The target is a DUF7718 domain-containing protein from the bacterial candidate phyla, possibly a single domain of it.

Target sequence: MAEKRYLLPVWTDTRIRHYHRTEGRRIVEFSLQLEVEVQGAWREVIRYDTAHDFAHIDRFTLPGKRRKERLELEYAEALTRAERDLKHNWYAYRERFLRGEFP

Starting nanobody, numbered sequentially along the chain: QVQLQESGGGLVQTGGSLRLSCKASGRTSNIFVMAWSRQAPGKQREFVASIFWRDGDTYYSGSVKGRFTVSRDNAKETVYLQMNDLKPEDSAVYYCAALRVIPEDDPPGRASYWGRGTQVTVSS

The predicted pose of the binder on its target:
Amino acid sequence: MAEKRYLLPVWTDTRIRHYHRTEGRRIVEFSLQLEVEVQGAWREVIRYDTAHDFAHIDRFTLPGKRRKERLELEYAEALTRAERDLKHNWYAYRERFLRGEFP
Amino acid sequence: QVQLQESGGGLVQTGGSLRLSCKASGRTSNIFVMAWSRQAPGKQREFVASIFWRDGDTYYSGSVKGRFTVSRDNAKETVYLQMNDLKPEDSAVYYCAALRVIPEDDPPGRASYWGRGTQVTVSS
Repeated sequence: MAEKRYLLPVWTDTRIRHYHRTEGRRIVEFSLQLEVEVQGAWREVIRYDTAHDFAHIDRFTLPGKRRKERLELEYAEALTRAERDLKHNWYAYRERFLRGEFP
Repeated sequence: QVQLQESGGGLVQTGGSLRLSCKASGRTSNIFVMAWSRQAPGKQREFVASIFWRDGDTYYSGSVKGRFTVSRDNAKETVYLQMNDLKPEDSAVYYCAALRVIPEDDPPGRASYWGRGTQVTVSS
């Protein structure tokens, strides 16, 4: 069983918080969260994770609203999608979040 | 602990091209992302393009996608920004940044280093 935890900065005020755990070759849990620093505090923007035994996406607004959706993918596929999505779309997500919109 | 030096800026006509370079020196082993930003007078600094140091994946702001290309030469510890089809609104000081991986449970460390910038001016 192996765990990996790290922060991946994509911009000076924007980062991906990465966690995953494996058993053998199988992904058994993960969490990837895009975060933006606002007024000295890191704020959650969008999170892919496997809480509650399935993959899902949480989206957050600057004022604090939350929207959740189930992701109908096996965990390895869900992790790959999450990595690609956050790496390629962080700028757009950041801009929407800073305007008070859902990412 | 990381020093960055941009070069290649200058004056160019609308529709022209420039290539910027950013050389990194010092403790470069944990650089994760190299990025370009720009700042025009009276405006906030904005993201332009970035490249993952190890796998070479690239990301662009919408305003430059399709016109600018970021690339790297890891042996020279240098990142490049090829700017094509330049427009007057691309005029700015362009800055290079190096962004480092941070272990999640490590005390806050300096996550970013910046160059002094290079001026790009695009005339009509």

The target's site comprised strand residues Arg5 to Trp11 and Arg17, the loop residue Thr12, and the helical residues Lys87, His88, Trp90 and Tyr91. All structures and effects described here were computed by prediction, not measured. Each mutant was made from, and compared with, the best nanobody up to that point, called the parent sequence.

## Mutant 1: V33T

Val33 in CDR1 only grazed target Pro9. With V33T, predicted affinity increased greatly, and this became the parent sequence. Thr33 hydrogen-bonded to the Pro9 backbone and packed against target Val10. Threonine probably suited this spot because it has valine's shape but adds a hydroxyl for the strand's backbone.

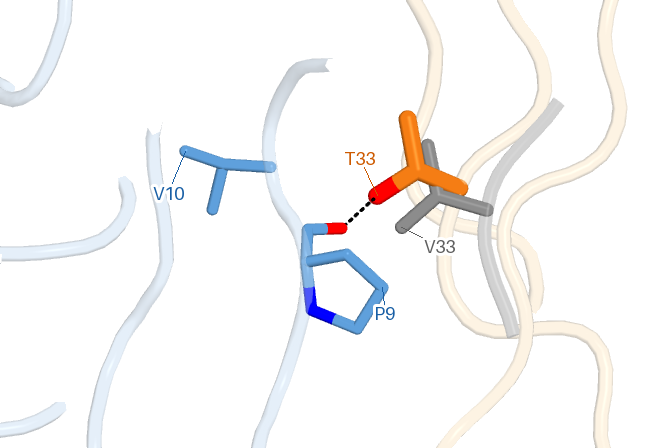
V33T beside target Pro9 and Val10, with the old side chain gray, the new one orange and target residues blue. Each close-up shows one of several predicted models, with close polar atoms joined by dashes; some don't hold up in repeat predictions, and the text doesn't count them.

## Mutant 2: I102F/P103D

In CDR3, Ile102 formed a backbone hydrogen bond with target Leu7, while Pro103 skimmed target Arg5 and Tyr6. I102F/P103D ranked lower and was dropped. Phe102 kept the bond and packed on Leu7, and Asp103 formed no salt bridge with Arg5. These contacts did not explain the decline.

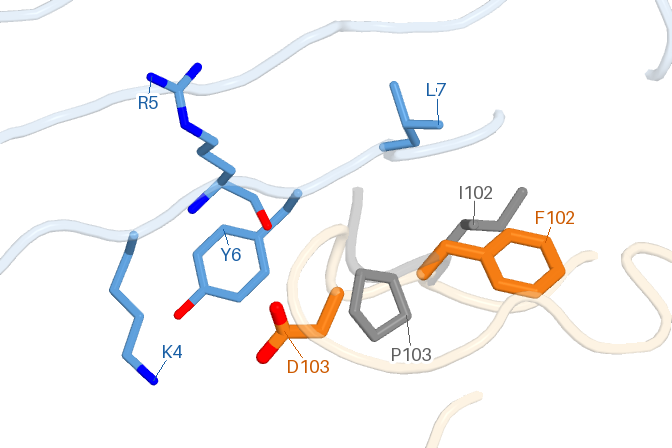
I102F/P103D with target Lys4, Arg5, Tyr6 and Leu7.

## Mutant 3: T33Y/A35V

T33Y/A35V replaced the threonine bonded to target Pro9 and the alanine lying against target Trp11. The modelled interaction got much weaker. Tyr33 hydrogen-bonded to target Trp90 instead of Pro9, and although Val35 still met Trp11, binder Leu99 no longer did. Added bulk at either position may have disturbed the fit.

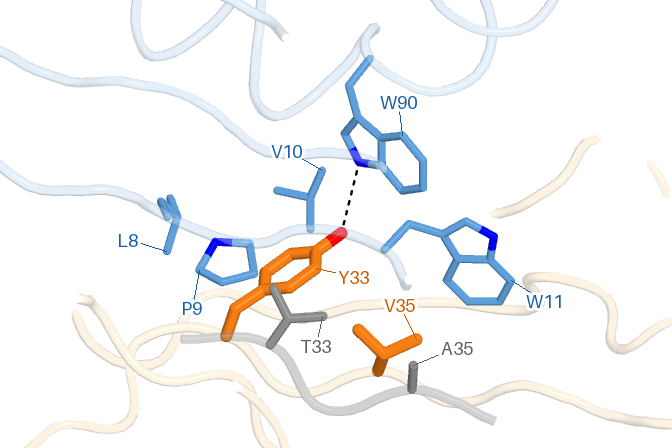
T33Y/A35V with target Leu8 to Trp11 and Trp90.

## Mutant 4: P107A

Pro107 in CDR3 had no persistent contact with the target. P107A left the ranking essentially unchanged and was not kept. Ala107 made no lasting contact either, suggesting that this position contributed little.

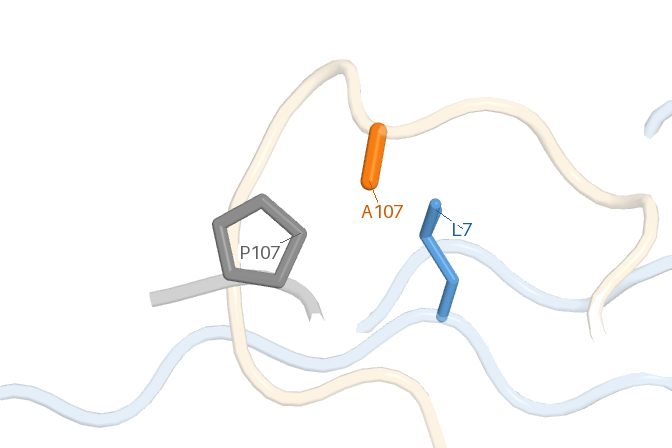
P107A near target Leu7, with the old binder superimposed on the new pose.

## Mutant 5: T33N

T33N changed only the residue that bonded to target Pro9 and packed on Val10. It was predicted to impair binding. Asn33 bonded to the Val10 backbone instead, and binder Tyr59 lost its hold on target Lys87. Polarity alone was apparently insufficient without threonine's geometry.

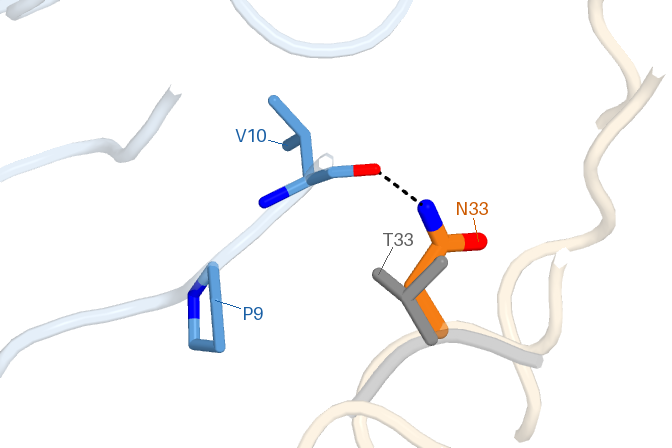
T33N beside target Pro9 and Val10.

## Mutant 6: F52L/P103H

Phe52 in CDR2 rested on target Val10 and Lys87, while Pro103 brushed target Arg5 and Tyr6. F52L/P103H ranked higher and became the parent sequence. Leu52 retained only Lys87, and His103 stayed peripheral. The smaller leucine may have fitted more easily, but no added contact explained the gain.

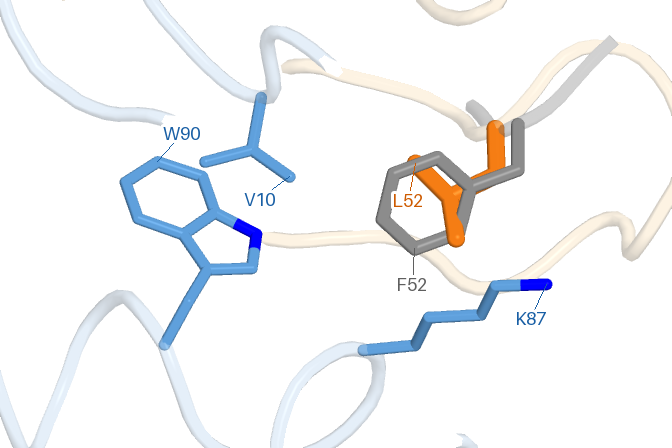
F52L with target Val10, Lys87 and Trp90.

## Mutant 7: F32I/I102V

Phe32 in CDR1 spanned target Leu8, Pro9 and Lys87, and Ile102 bonded to and packed on target Leu7. Predicted affinity decreased sharply with F32I/I102V. Val102 preserved the Leu7 contacts, but Ile32 fell short of Lys87, and binder Glu104 lost its backbone bond to target Arg5. A broken link between strand and helix was one plausible cause.

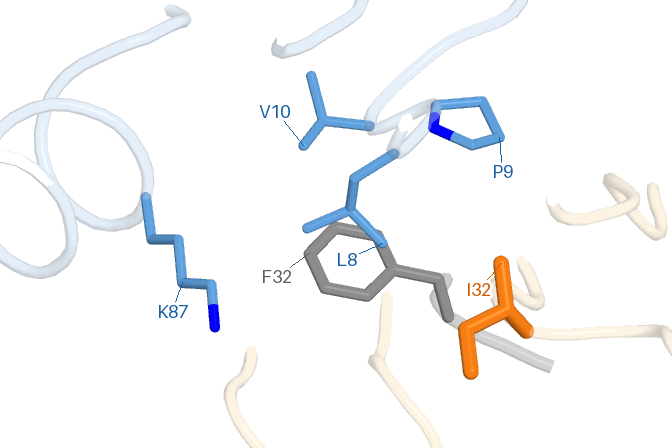
F32I with target Leu8, Pro9, Val10 and Lys87.

## Mutant 8: F32T

F32T alone replaced the ring touching target Leu8, Pro9 and Lys87. This mutant ranked far lower. Thr32 reached only Leu8, and Lys87 also lost its packing with binder Leu52 and its salt bridge with binder Asp55. The large ring therefore seemed to support neighboring contacts as well as its own.

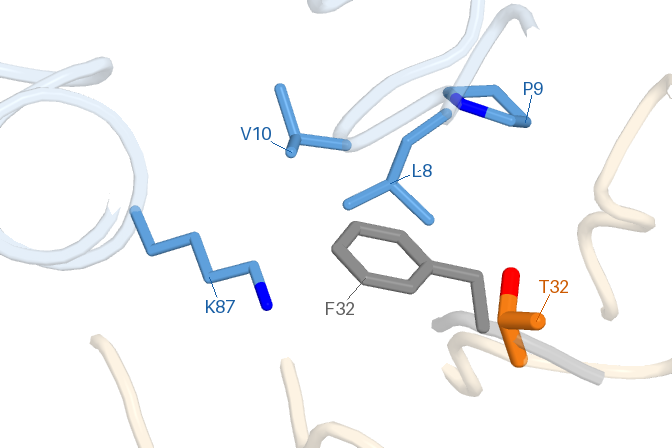
F32T with target Leu8, Pro9, Val10 and Lys87.

## Mutant 9: A35L/V101T

Ala35 touched target Trp11, and Val101 in CDR3 lay against target Tyr6 and Leu8. A35L/V101T made the modelled interaction weaker. Both new residues kept those partners, but binder Thr33 came away from target Val10. Crowding by leucine, or a hydroxyl on a hydrophobic patch, could have been responsible.

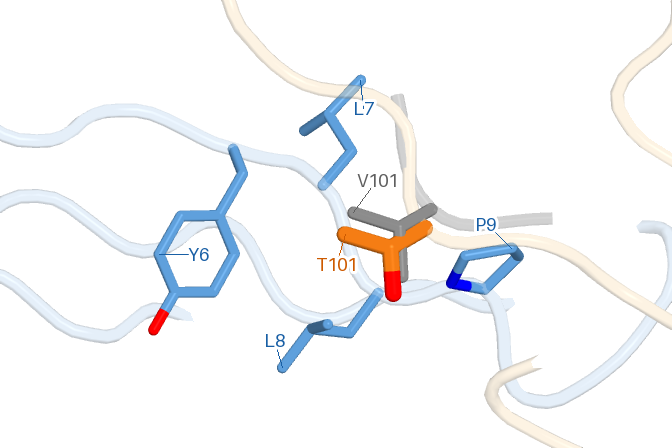
V101T with target Tyr6 to Pro9.

## Mutant 10: F32L/I102V

F32L/I102V altered the ring bridging target Leu8, Pro9 and Lys87, and the isoleucine on target Leu7. It was predicted to impair binding severely. Val102 held Leu7, while Leu32 kept the strand contacts but missed Lys87. Hydrophobicity without phenylalanine's reach seemed inadequate, though the valine could have contributed.

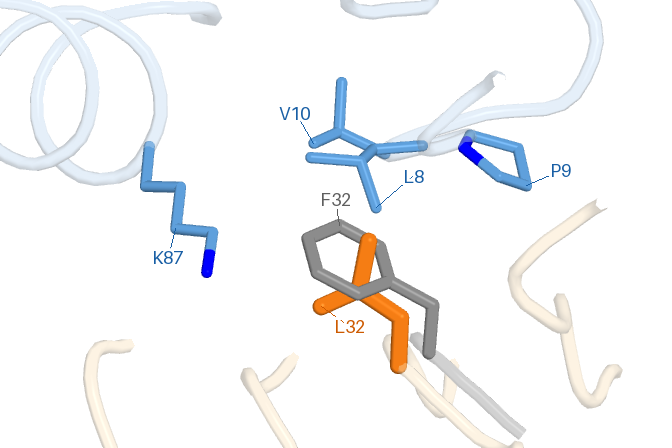
F32L with target Leu8, Pro9, Val10 and Lys87.

## Mutant 11: R100S/H103P

In CDR3, Arg100 grazed target Leu7 and Pro9, and His103 grazed target Arg5 and Tyr6. R100S/H103P was predicted to improve binding and became the parent sequence, restoring the original proline. Both positions remained marginal, but binder Glu104 gained packing on Leu7 and a salt bridge with target Arg17, and binder Tyr59 reached target Tyr91. The effect was probably indirect, perhaps through loop shape.

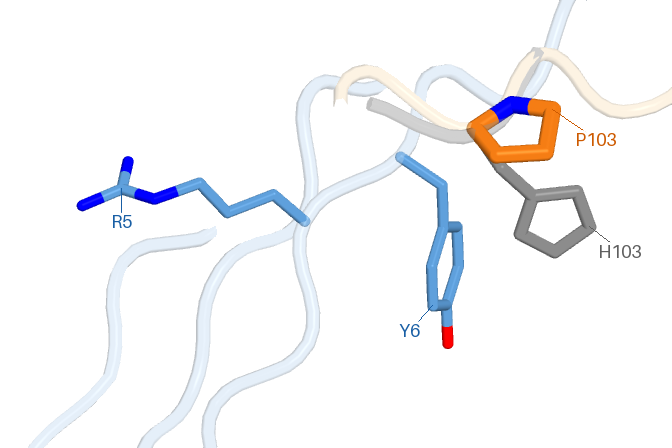
H103P beside target Arg5 and Tyr6.

## Mutant 12: A35P

A35P replaced the alanine against target Trp11. Predicted affinity stayed about level, and the parent sequence was retained. Pro35 also packed on Trp11, so another compact side chain apparently fitted.

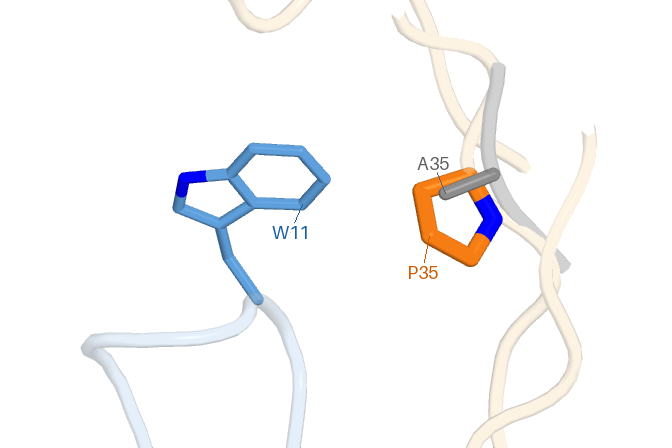
A35P beside target Trp11.

## Mutant 13: L99F/E104P

Leu99 in CDR3 packed on target Pro9 and Trp11. Glu104 lay against target Arg5 and Leu7, bonding to the Arg5 backbone and pairing with target Arg17. L99F/E104P ranked lower. Phe99 added target Thr12, while Pro104 merely packed on Arg5 and Tyr6. Proline lacks both a charge and a backbone NH, and the lost polar contacts may have outweighed the extra packing.

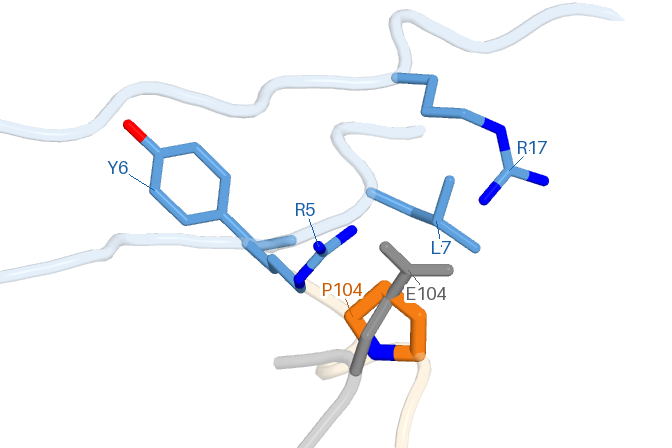
E104P with target Arg5, Tyr6, Leu7 and Arg17.

## Mutant 14: S100R/I102V

Ser100 scarcely met target Pro9, whereas Ile102 sat on target Leu7. Predicted affinity decreased with S100R/I102V. Arg100 stayed marginal and Val102 kept its contacts, but binder Glu104 left Leu7. This fitted a preference for serine at 100, without isolating it.

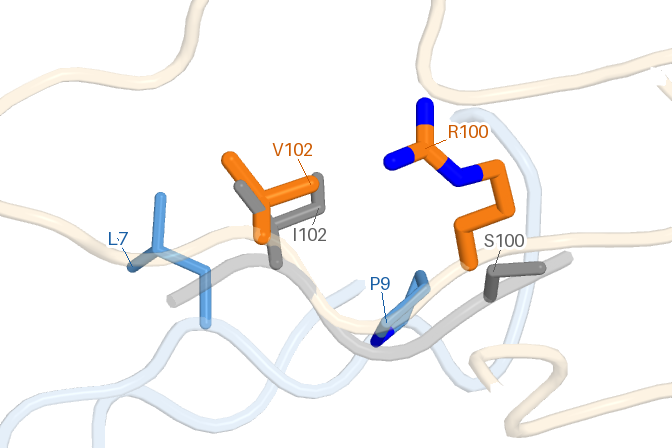
S100R/I102V with target Leu7 and Pro9.

## Mutant 15: T33P/D55M

Thr33 bonded to the target Pro9 backbone, and Asp55 in CDR2 formed a salt bridge with target Lys87. The modelled interaction got far weaker with T33P/D55M. Pro33 only packed on target Val10, and Met55 hardly reached Lys87. Losing the hydroxyl, the charge or both was the likely cause.

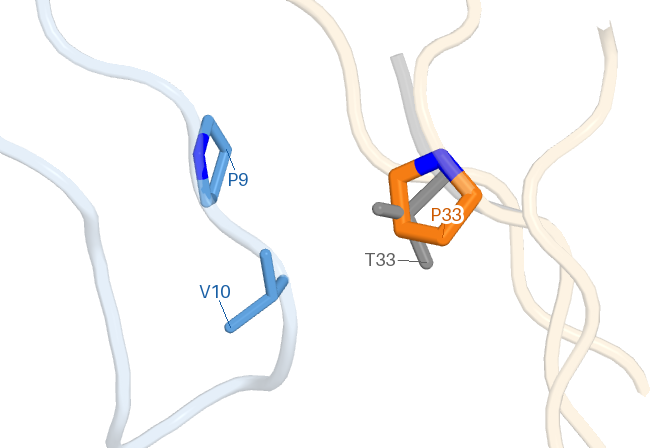
T33P beside target Pro9 and Val10.

## Mutant 16: F32L/V101T

Phe32 covered target Leu8, Pro9 and Lys87, and Val101 packed on target Tyr6 and Leu8. F32L/V101T ranked much lower. Leu32 missed Lys87, Thr101 made no stable contact, and binder Ile102 lost its bond to target Leu7. Together, the mutations appeared to loosen the grip on the strand.

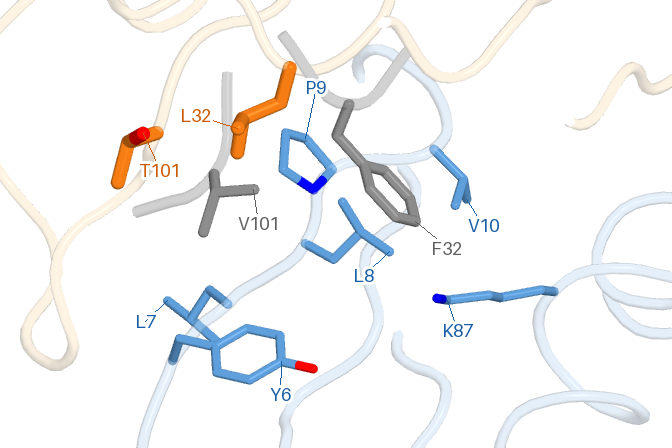
F32L/V101T with target Tyr6 to Val10 and Lys87.

## Mutant 17: D57T/L99V

Asp57 in CDR2 hydrogen-bonded to target His88, and Leu99 contacted target Pro9 and Trp11. D57T/L99V brought a large decrease in predicted affinity. Thr57 found no lasting partner, Val99 traded Trp11 for target Thr12, and binder Val101 left target Tyr6 and Leu8. The binder seemed to have shifted, with either mutation possibly responsible.

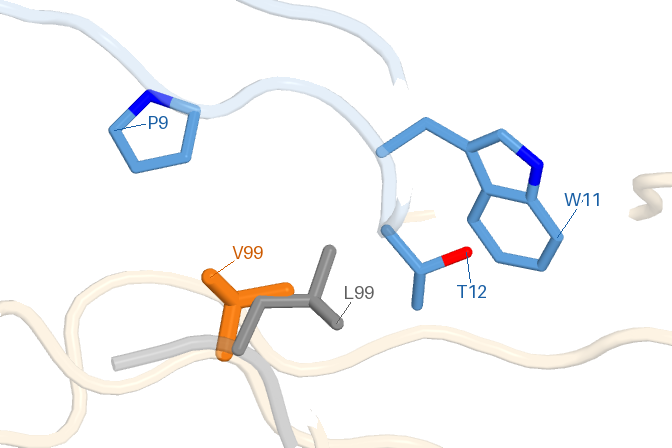
L99V with target Pro9, Trp11 and Thr12, with the old binder superimposed on the new pose.

## Mutant 18: Y59F/E104G

Tyr59 in CDR2 bonded to the target Lys87 backbone and packed on Trp90 and Tyr91, while Glu104 engaged target Arg5, Leu7 and Arg17. Y59F/E104G ranked far lower. Its pose was too uncertain to read contacts from, though removing a hydroxyl and a carboxylate may have released both ends of the interface.

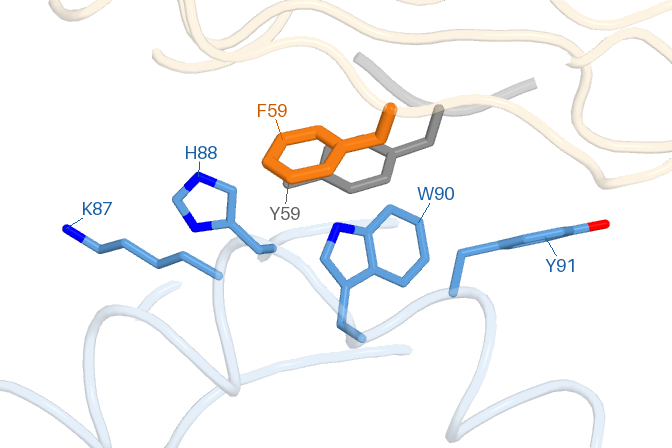
Y59F with target Lys87, His88, Trp90 and Tyr91.

## Mutant 19: F32L/I102T

F32L/I102T changed the residue on target Leu8, Pro9 and Lys87 and the one anchored to target Leu7. The modelled interaction got markedly weaker. Leu32 retained only Pro9, Thr102 hardly met Leu7, and binder Asp55 and Tyr59 lost their bonds to Lys87. Reduced hydrophobic packing probably unsettled the wider interface.

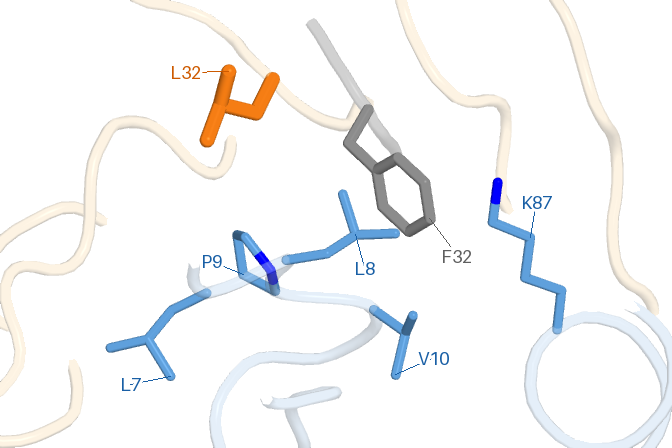
F32L with target Leu7 to Val10 and Lys87.

## The resulting design

The best design was mutant 11, carrying V33T/F52L/R100S relative to the start. It ranked far higher than the starting nanobody, with a confidently predicted interface.

Final sequence: QVQLQESGGGLVQTGGSLRLSCKASGRTSNIFTMAWSRQAPGKQREFVASILWRDGDTYYSGSVKGRFTVSRDNAKETVYLQMNDLKPEDSAVYYCAALSVIPEDDPPGRASYWGRGTQVTVSS

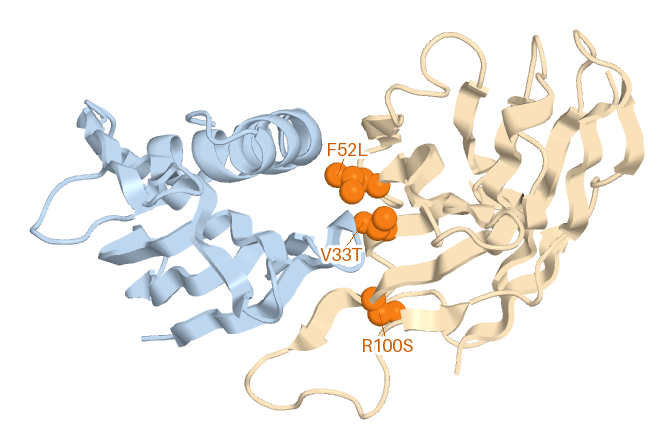
The final complex, with the target pale blue, the binder pale orange and side chains differing from the start as orange spheres.

## What the target wants

The predictions favored a binder that gripped the target's strand and helix together. The clearest preferences, each isolated by a single mutation, were binder Phe32, reaching from target Leu8 and Pro9 to Lys87, and binder Thr33, bonding to the Pro9 backbone. Position 35 accepted compact alanine or proline against target Trp11.

Evidence elsewhere came from paired mutations. Along the target strand, it favored the binder's hydrophobic Leu99, Val101 and Ile102, with acidic Glu104 facing target Arg17. At the helix, it favored binder Asp55 for target Lys87, Asp57 for His88, and Tyr59 for the Lys87 backbone and nearby aromatics. Binder Leu52 and Ser100 arrived in improved pairs, without individual proof.

The predictions argued against shrinking Phe32 or replacing Thr33 and, less firmly, against enlarging position 35, putting polar residues at 101 or 102, or removing the side chains that bonded to target Arg17, Lys87 and His88.